# Reshaping a minibinder against a halobacterial cupin

The binder in this study covered a stretch of strands, their neighbouring loops and a short helix on a cupin domain-containing protein from Halobacteria. This surface mixes acidic side chains and arginines with aromatic and aliphatic patches.

Target sequence: MGYSKVSLDEVEAHRLEEPERTILPIGVELRPAKMRPSVWEYEAGETSNRHRQREQEELYVPLAGRFEVAIAGNEGGEDGTGDEELLELETGDYLVVDPETTRQLTAVTDGRILVVGAPNVTDDGVVVD

Starting binder, 74 residues: MNDEEMDKGIEEVIDEMKPKMTPEQVKKVRMLLKIFANIDGFGMTVDQLIKNLEVAAGFKFSEERKERVKKIFQ

Nothing here was measured in an experiment: all structures and binding outcomes are computed predictions.

The starting binder met the target mainly through helix 2, helix 3 and the loop between them, with further contacts from helices 1 and 4. Each variant was built on the best design so far and compared with it. Swaps always refer to binder residues.

## 1. Asp3Glu + Asp40Leu + Thr45Arg

The short version for Asp3Glu + Asp40Leu + Thr45Arg: likely worse binding. In the binder's loop, Asp40 had hydrogen-bonded to target Arg36, Ser38 and Gly117, whereas Leu40 only rested against target Asp123, and the binder shifted position. Glu3 kept helix 1's salt bridge to target Arg31, and Arg45 leaned on target Val127, which threonine had merely grazed. Losing the polar anchor at position 40 was a plausible cause, though it was not isolated. The starting design stayed in place.

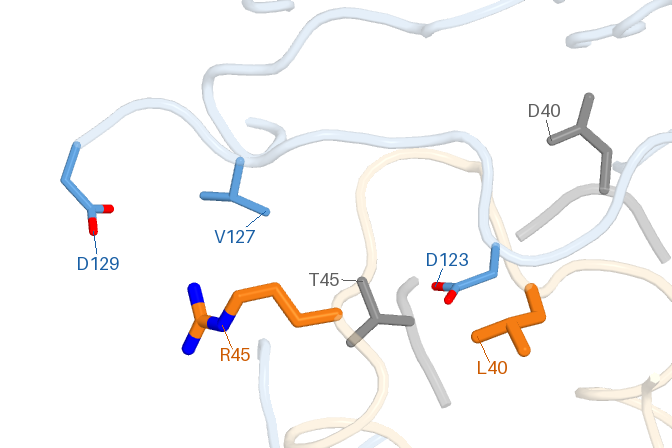
Asp40Leu and Thr45Arg near target Asp123, Val127 and Asp129, with the old binder laid onto the new pose, old side chains gray, new ones orange and target residues blue. Dashes in these pictures mark polar contacts in a single prediction; the description keeps to bonds found in a majority of the models.

## 2. Asp40Asn + Phe42Asp

Applied to the starting binder, Asp40Asn + Phe42Asp was predicted to benefit binding. Binder Asp40 had sat close to the like-charged target Glu58; neutral Asn40 hydrogen-bonded to that glutamate and to target Arg36 and Gln56. Further along the loop, Asp42 retained phenylalanine's contacts with target Trp40 and Ser48, adding a salt bridge to Arg21 and hydrogen bonds to Asn49. Either swap could have improved the charge match, and both were carried forward.

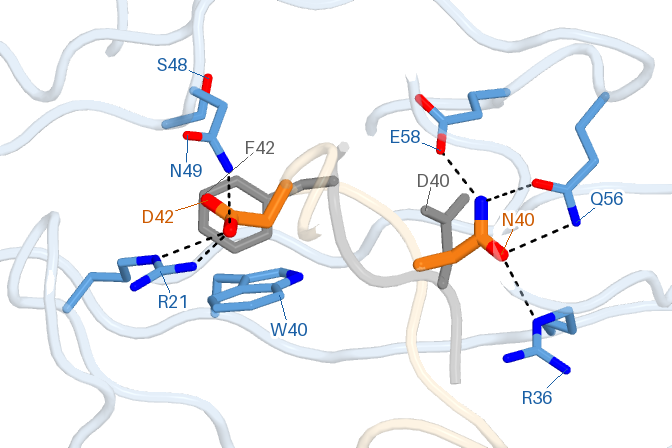
Asp40Asn and Phe42Asp among target Arg21, Arg36, Trp40, Asn49, Gln56 and Glu58.

## 3. Asp7Lys + Asp42Pro

With Asp7Lys + Asp42Pro, predicted affinity was far lower than for the best design so far. Lys7 gave up helix 1's aspartate salt bridge to target Arg31 and put a positive charge near it. Pro42, which has neither a charge nor a backbone NH, lost the links to target Arg21 and Asn49. Both losses may have mattered, and the variant was dropped.

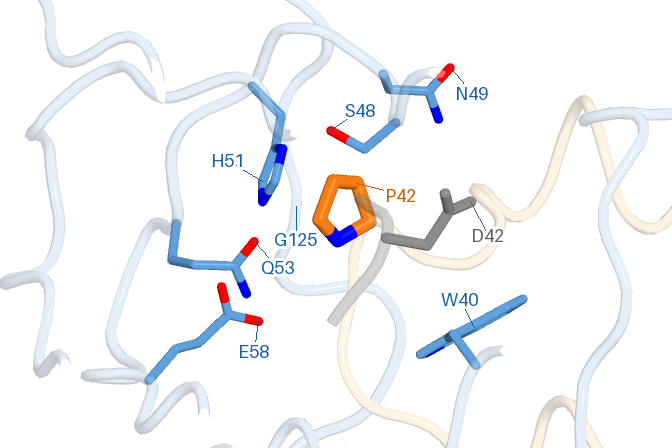
Asp42Pro with target Trp40, Ser48, Asn49, His51 and Glu58.

## 4. Asn38Tyr + Ile39Gln + Gly43His

In short, Asn38Tyr + Ile39Gln + Gly43His likely weakened binding. At the end of helix 2, Tyr38 lay against target Arg31 without asparagine's hydrogen bond. In the loop, His43 lost glycine's backbone bond to target His51. Gln39 added hydrogen bonds that isoleucine could not make, to the target backbone at Gly27, Val28 and Pro37, but these apparently did not compensate. None was kept.

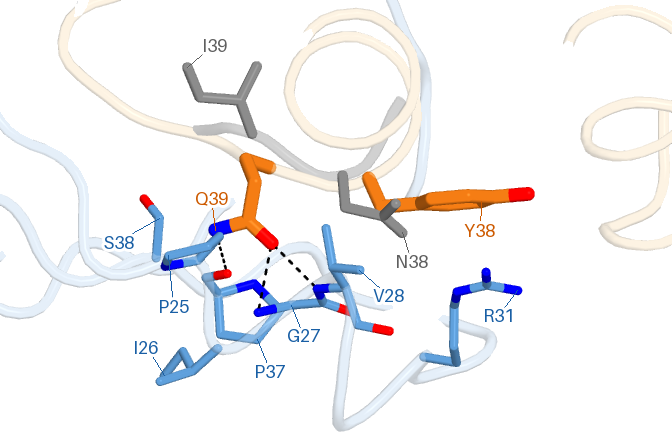
Ile39Gln and Asn38Tyr beside target Pro25, Gly27, Val28, Arg31 and Pro37.

## 5. Asp3Asn

On its own, Asp3Asn was predicted to be neutral for binding. The amide still touched target Arg31 from helix 1 but could not form the salt bridge. That bridge seemed dispensable, perhaps because binder Asp7 also paired with the same arginine. The design retained Asp3.

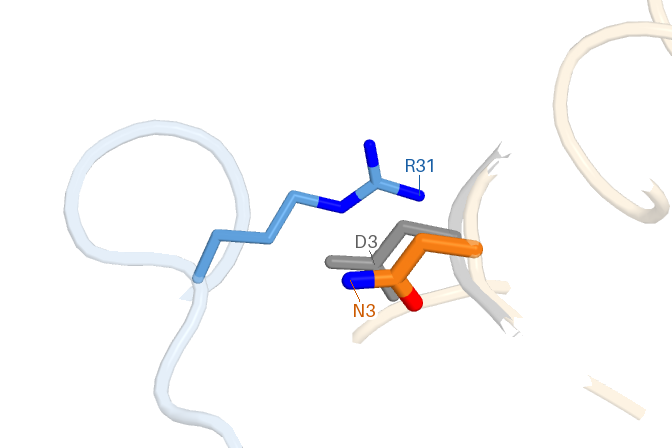
Asp3Asn next to target Arg31.

## 6. Ile39Ser

The Ile39Ser variant had a modelled affinity similar to that of the best design so far. The smaller loop residue no longer reached target Ile23 and Trp40, yet its backbone still hydrogen-bonded to target Arg36. This suggested that isoleucine's bulk added little. The swap was not adopted at this step.

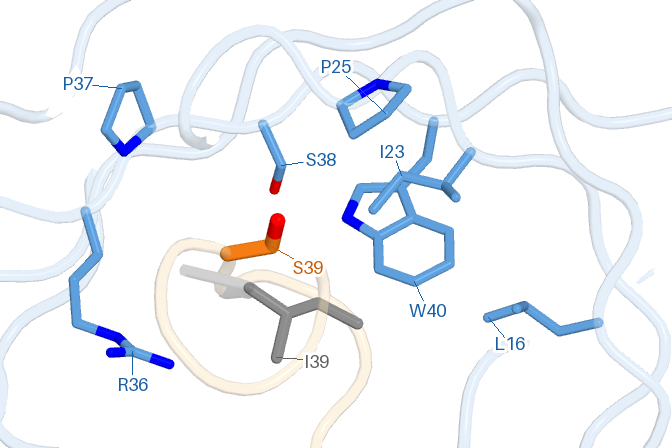
Ile39Ser with target Ile23, Pro25, Arg36 and Trp40.

## 7. Gly41Ala + Asp42Thr + Phe73Val

The verdict on Gly41Ala + Asp42Thr + Phe73Val: likely much worse binding. In the loop, Ala41 lost glycine's backbone bond to target Glu58, and Thr42 touched target Trp40 without engaging Arg21 or Asn49. On helix 4, Val73 held the backbone bond to target Thr122 but lacked the ring's packing. The damage could not be assigned to one swap, and all were discarded.

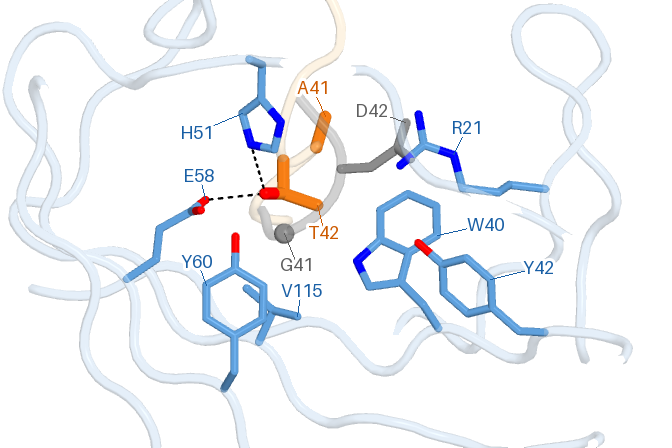
Asp42Thr and Gly41Ala near target Arg21, Trp40, His51 and Glu58.

## 8. Asn40Gln

Applied alone, Asn40Gln was predicted to improve binding. Like asparagine, binder Gln40 hydrogen-bonded to target Gln56 and Glu58, and through its backbone to Ser38 and Trp40. It lost a hydrogen bond to target Arg36 but now nestled against Pro37, Val115, Val116 and Gly117. The extra methylene probably let the amide fill this site more snugly. Gln40 was carried forward.

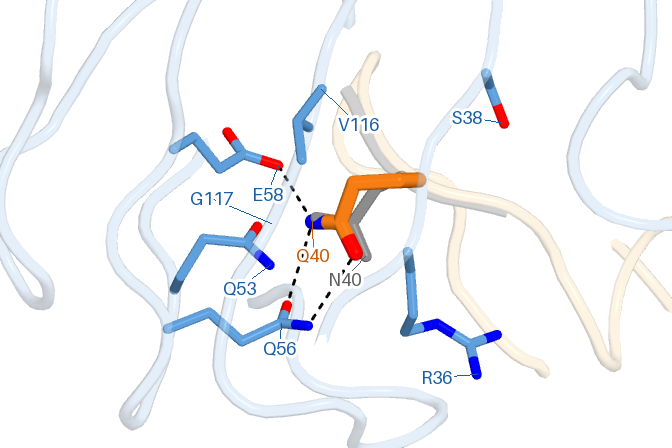
Asn40Gln among target Arg36, Ser38, Gln56, Glu58, Val116 and Gly117.

## 9. Asp7Tyr + Ile39Phe + Gln40Asp

For Asp7Tyr + Ile39Phe + Gln40Asp, computed affinity fell far below the best design so far. Binder Asp40 gained a salt bridge to target Arg36, but surrendered glutamine's hydrogen bonds and returned a negative charge to the vicinity of target Glu58. Tyr7 traded the salt bridge with target Arg31 for a hydrogen bond and packing, while Phe39 lost the backbone bond to target Arg36. Repulsion at position 40 may have contributed. The variant was set aside.

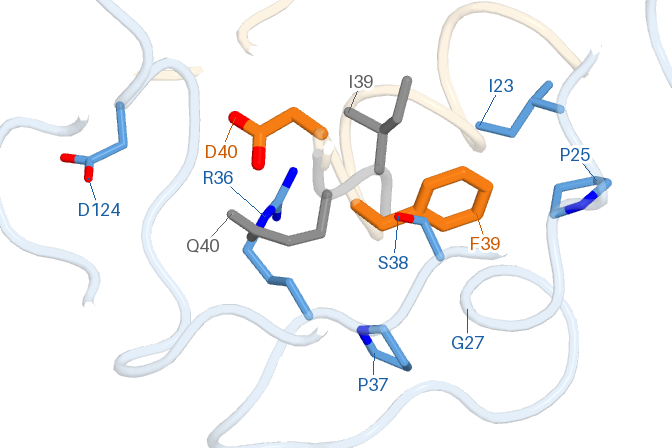
Gln40Asp and Ile39Phe with target Ile23, Pro25, Arg36 and Ser38.

## 10. Asp42Leu + Phe73Leu

Put briefly, Asp42Leu + Phe73Leu likely made binding much worse. Binder Leu42 found hydrophobic company in target Trp40, Tyr42, Tyr60, Leu105 and Val115, at the expense of the polar links to Arg21 and Asn49. Leu73, like valine before it, lost the packing against target Thr122. The new nonpolar contacts seemed unable to repay these losses, and neither swap was kept.

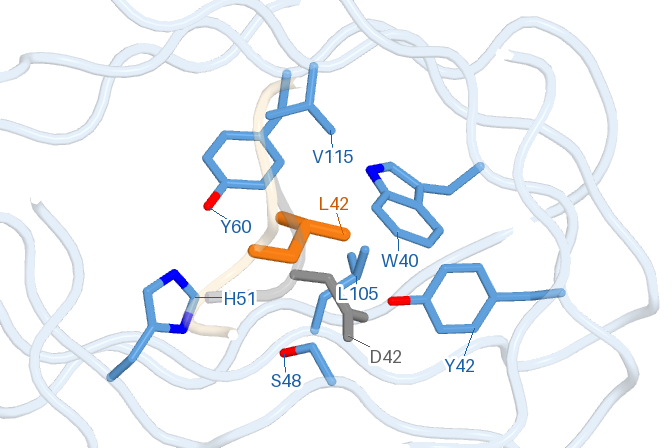
Asp42Leu amid target Trp40, Tyr42, Tyr60, Leu105 and Val115.

## 11. Asp7Glu + Lys51Glu

Together, Asp7Glu + Lys51Glu were predicted to be detrimental to binding. Glu7 preserved the salt bridge to target Arg31. On helix 3, however, Lys51 had paired with target Glu18, and Glu51 set acid beside acid. The charge reversal was the likelier culprit, although it was not tested alone. Both swaps were dropped.

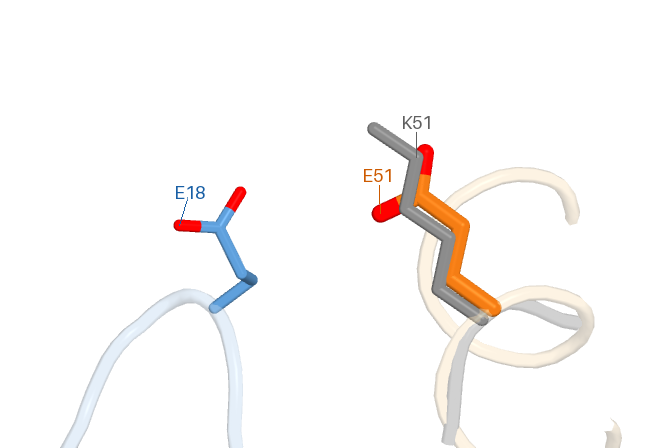
Lys51Glu beside target Glu18.

## 12. Ile39Ser + Asp42Phe

Against the best design so far, Ile39Ser + Asp42Phe had lower predicted affinity. Ser39 again kept its backbone bond to target Arg36. The restored Phe42 pressed against target Trp40, Tyr42, His51, Tyr60 and their neighbours, but had no salt bridge to Arg21. Since Ile39Ser had looked neutral in an earlier design, the evidence pointed toward a preference for charge over bulk at position 42. The pair was not adopted.

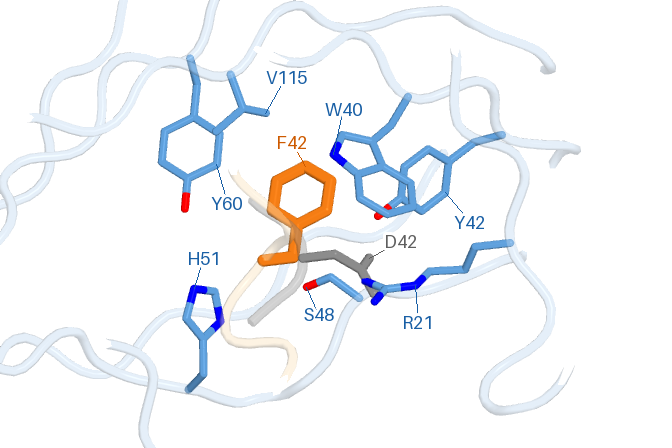
Asp42Phe with target Arg21, Trp40, Tyr42, His51 and Tyr60.

## 13. Ile39Ser + Gln48Met + Val55Ile

The short version for Ile39Ser + Gln48Met + Val55Ile: likely better binding. On helix 3, Met48 lost glutamine's hydrogen bond to target Asn49, stayed against Glu18 and reached Val127, a suitable partner for a flexible nonpolar chain. Ile55 touched target Glu17 as valine had, and Ser39 held the backbone bond to target Arg36. Binder Gln40 also resettled, gaining a hydrogen bond to that arginine while leaving target Pro37, Val115 and Val116. No swap could be credited individually, and all three were carried forward.

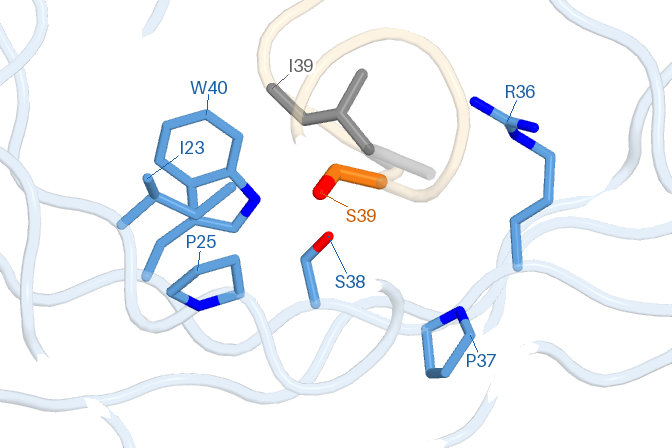
Ile39Ser near target Ile23, Pro25, Arg36, Ser38 and Trp40.

## 14. Phe36Ser

In this binder, Phe36Ser was predicted to be highly detrimental to binding. Serine maintained the backbone bond from helix 2 to target Arg36 but lost the ring's contact with target Asp123. Binder Gln40 and Asp42 also shed some contacts. These changes hardly explained so large a drop; the ring may also have supported the binder's own shape. Phe36 stayed.

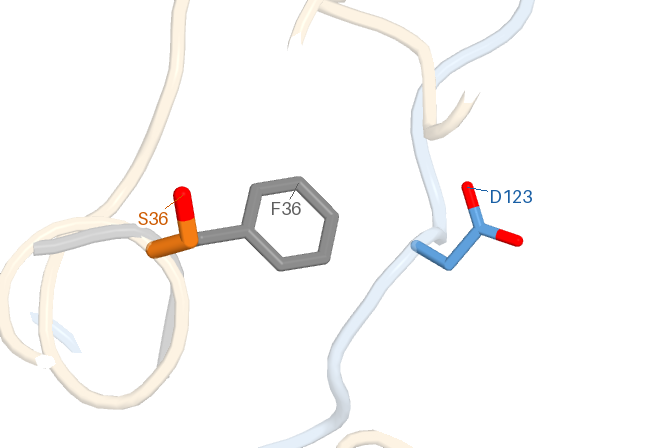
Phe36Ser next to target Asp123.

## 15. Ile35Glu + Asp42Asn + Lys51Tyr

Expected affinity for Ile35Glu + Asp42Asn + Lys51Tyr was far below that of the best design so far. On helix 2, Glu35 hydrogen-bonded to target His14 but lost isoleucine's hydrophobic contact with target Ile23. Asn42 and Tyr51 still reached target Arg21 and Glu18, respectively, but neither could form a salt bridge. Lost charge pairing and poorer packing plausibly added up, and the variant was rejected.

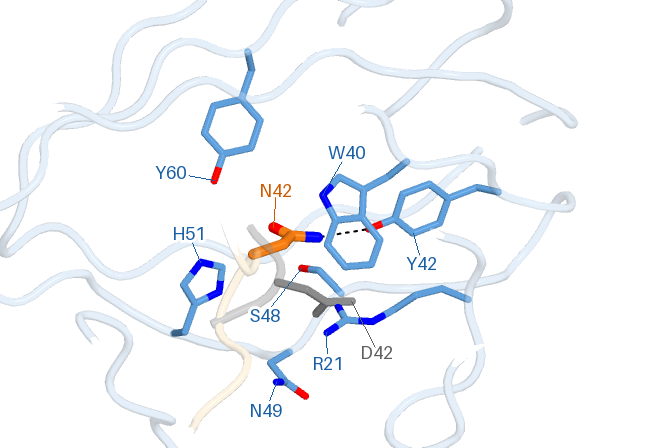
Asp42Asn among target Arg21, Trp40, Tyr42 and Asn49.

## 16. Gln40Met

In brief, Gln40Met likely worsened binding. Methionine is about as long as glutamine but lacks its amide. It lay against target Leu16 and Trp40, abandoning the hydrogen bonds to Gln56 and Glu58. This single swap suggested that the loop position needed polar chemistry as well as reach, and Gln40 remained.

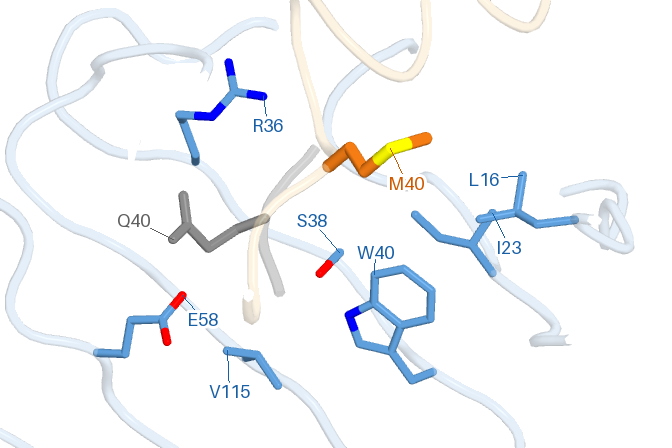
Gln40Met with target Leu16, Arg36, Trp40 and Glu58.

## 17. Met48Glu

Applied to this binder, Met48Glu was predicted to harm binding. Glu48 touched target Pro19 and hydrogen-bonded to Asn49, but gave up methionine's contacts with target Glu18 and Val127. A carboxylate was probably a poor fit between an acid and a hydrophobic side chain. Met48 was retained.

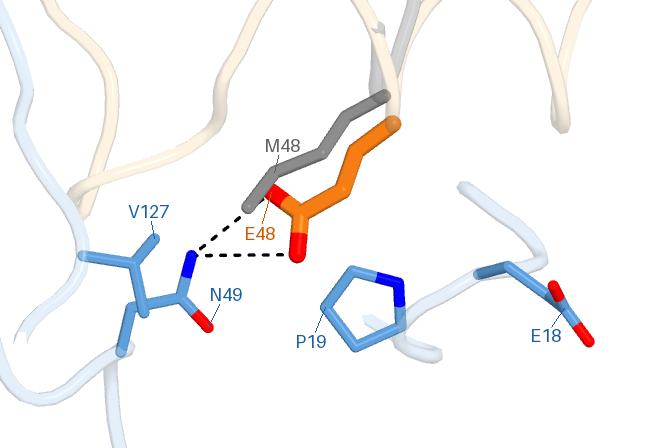
Met48Glu near target Glu18, Pro19, Asn49 and Val127.

## The resulting design

The overall best was variant 13, which differed from the start by Ile39Ser + Asp40Gln + Phe42Asp + Gln48Met + Val55Ile. It was predicted to bind far better than the starting design, with a confidently modelled interface.

Final sequence: MNDEEMDKGIEEVIDEMKPKMTPEQVKKVRMLLKIFANSQGDGMTVDMLIKNLEIAAGFKFSEERKERVKKIFQ

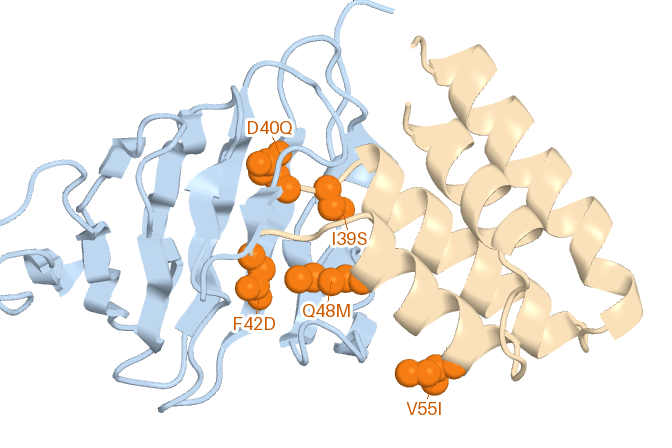
The whole final complex, with the target pale blue, the binder pale orange and the side chains that differ from the start as orange spheres.

## What this target wants from a binder

The predictions favored a polar loop between helices 2 and 3. At binder position 40 they preferred a neutral amide, glutamine over asparagine, able to hydrogen-bond to target Arg36, Gln56 and Glu58. Variants with an acid or a hydrophobic residue there fared worse. At position 42 they favored aspartate, paired with target Arg21 and bonded to Asn49. Every variant that replaced it lost ground, even with extensive new packing, though each also carried other swaps.

Around that loop, the clearest predicted preference was for binder Phe36 over a small polar residue, followed by Met48 over an acid. Combined swaps gave more tentative support to a positive charge at position 51 facing target Glu18, a hydrophobic residue at 35, an acid at 7 facing target Arg31, and phenylalanine at 73 against target Thr122. The same caution applied to keeping binder Asn38 and the loop glycines at 41 and 43. Position 3 tolerated asparagine, and position 39 tolerated serine with its backbone bond intact.

Overall, the predictions favored keeping binder acids away from target Glu18 and Glu58, and preserving the loop's hydrogen bonds and salt bridge even where a hydrophobic side chain could touch more of the target.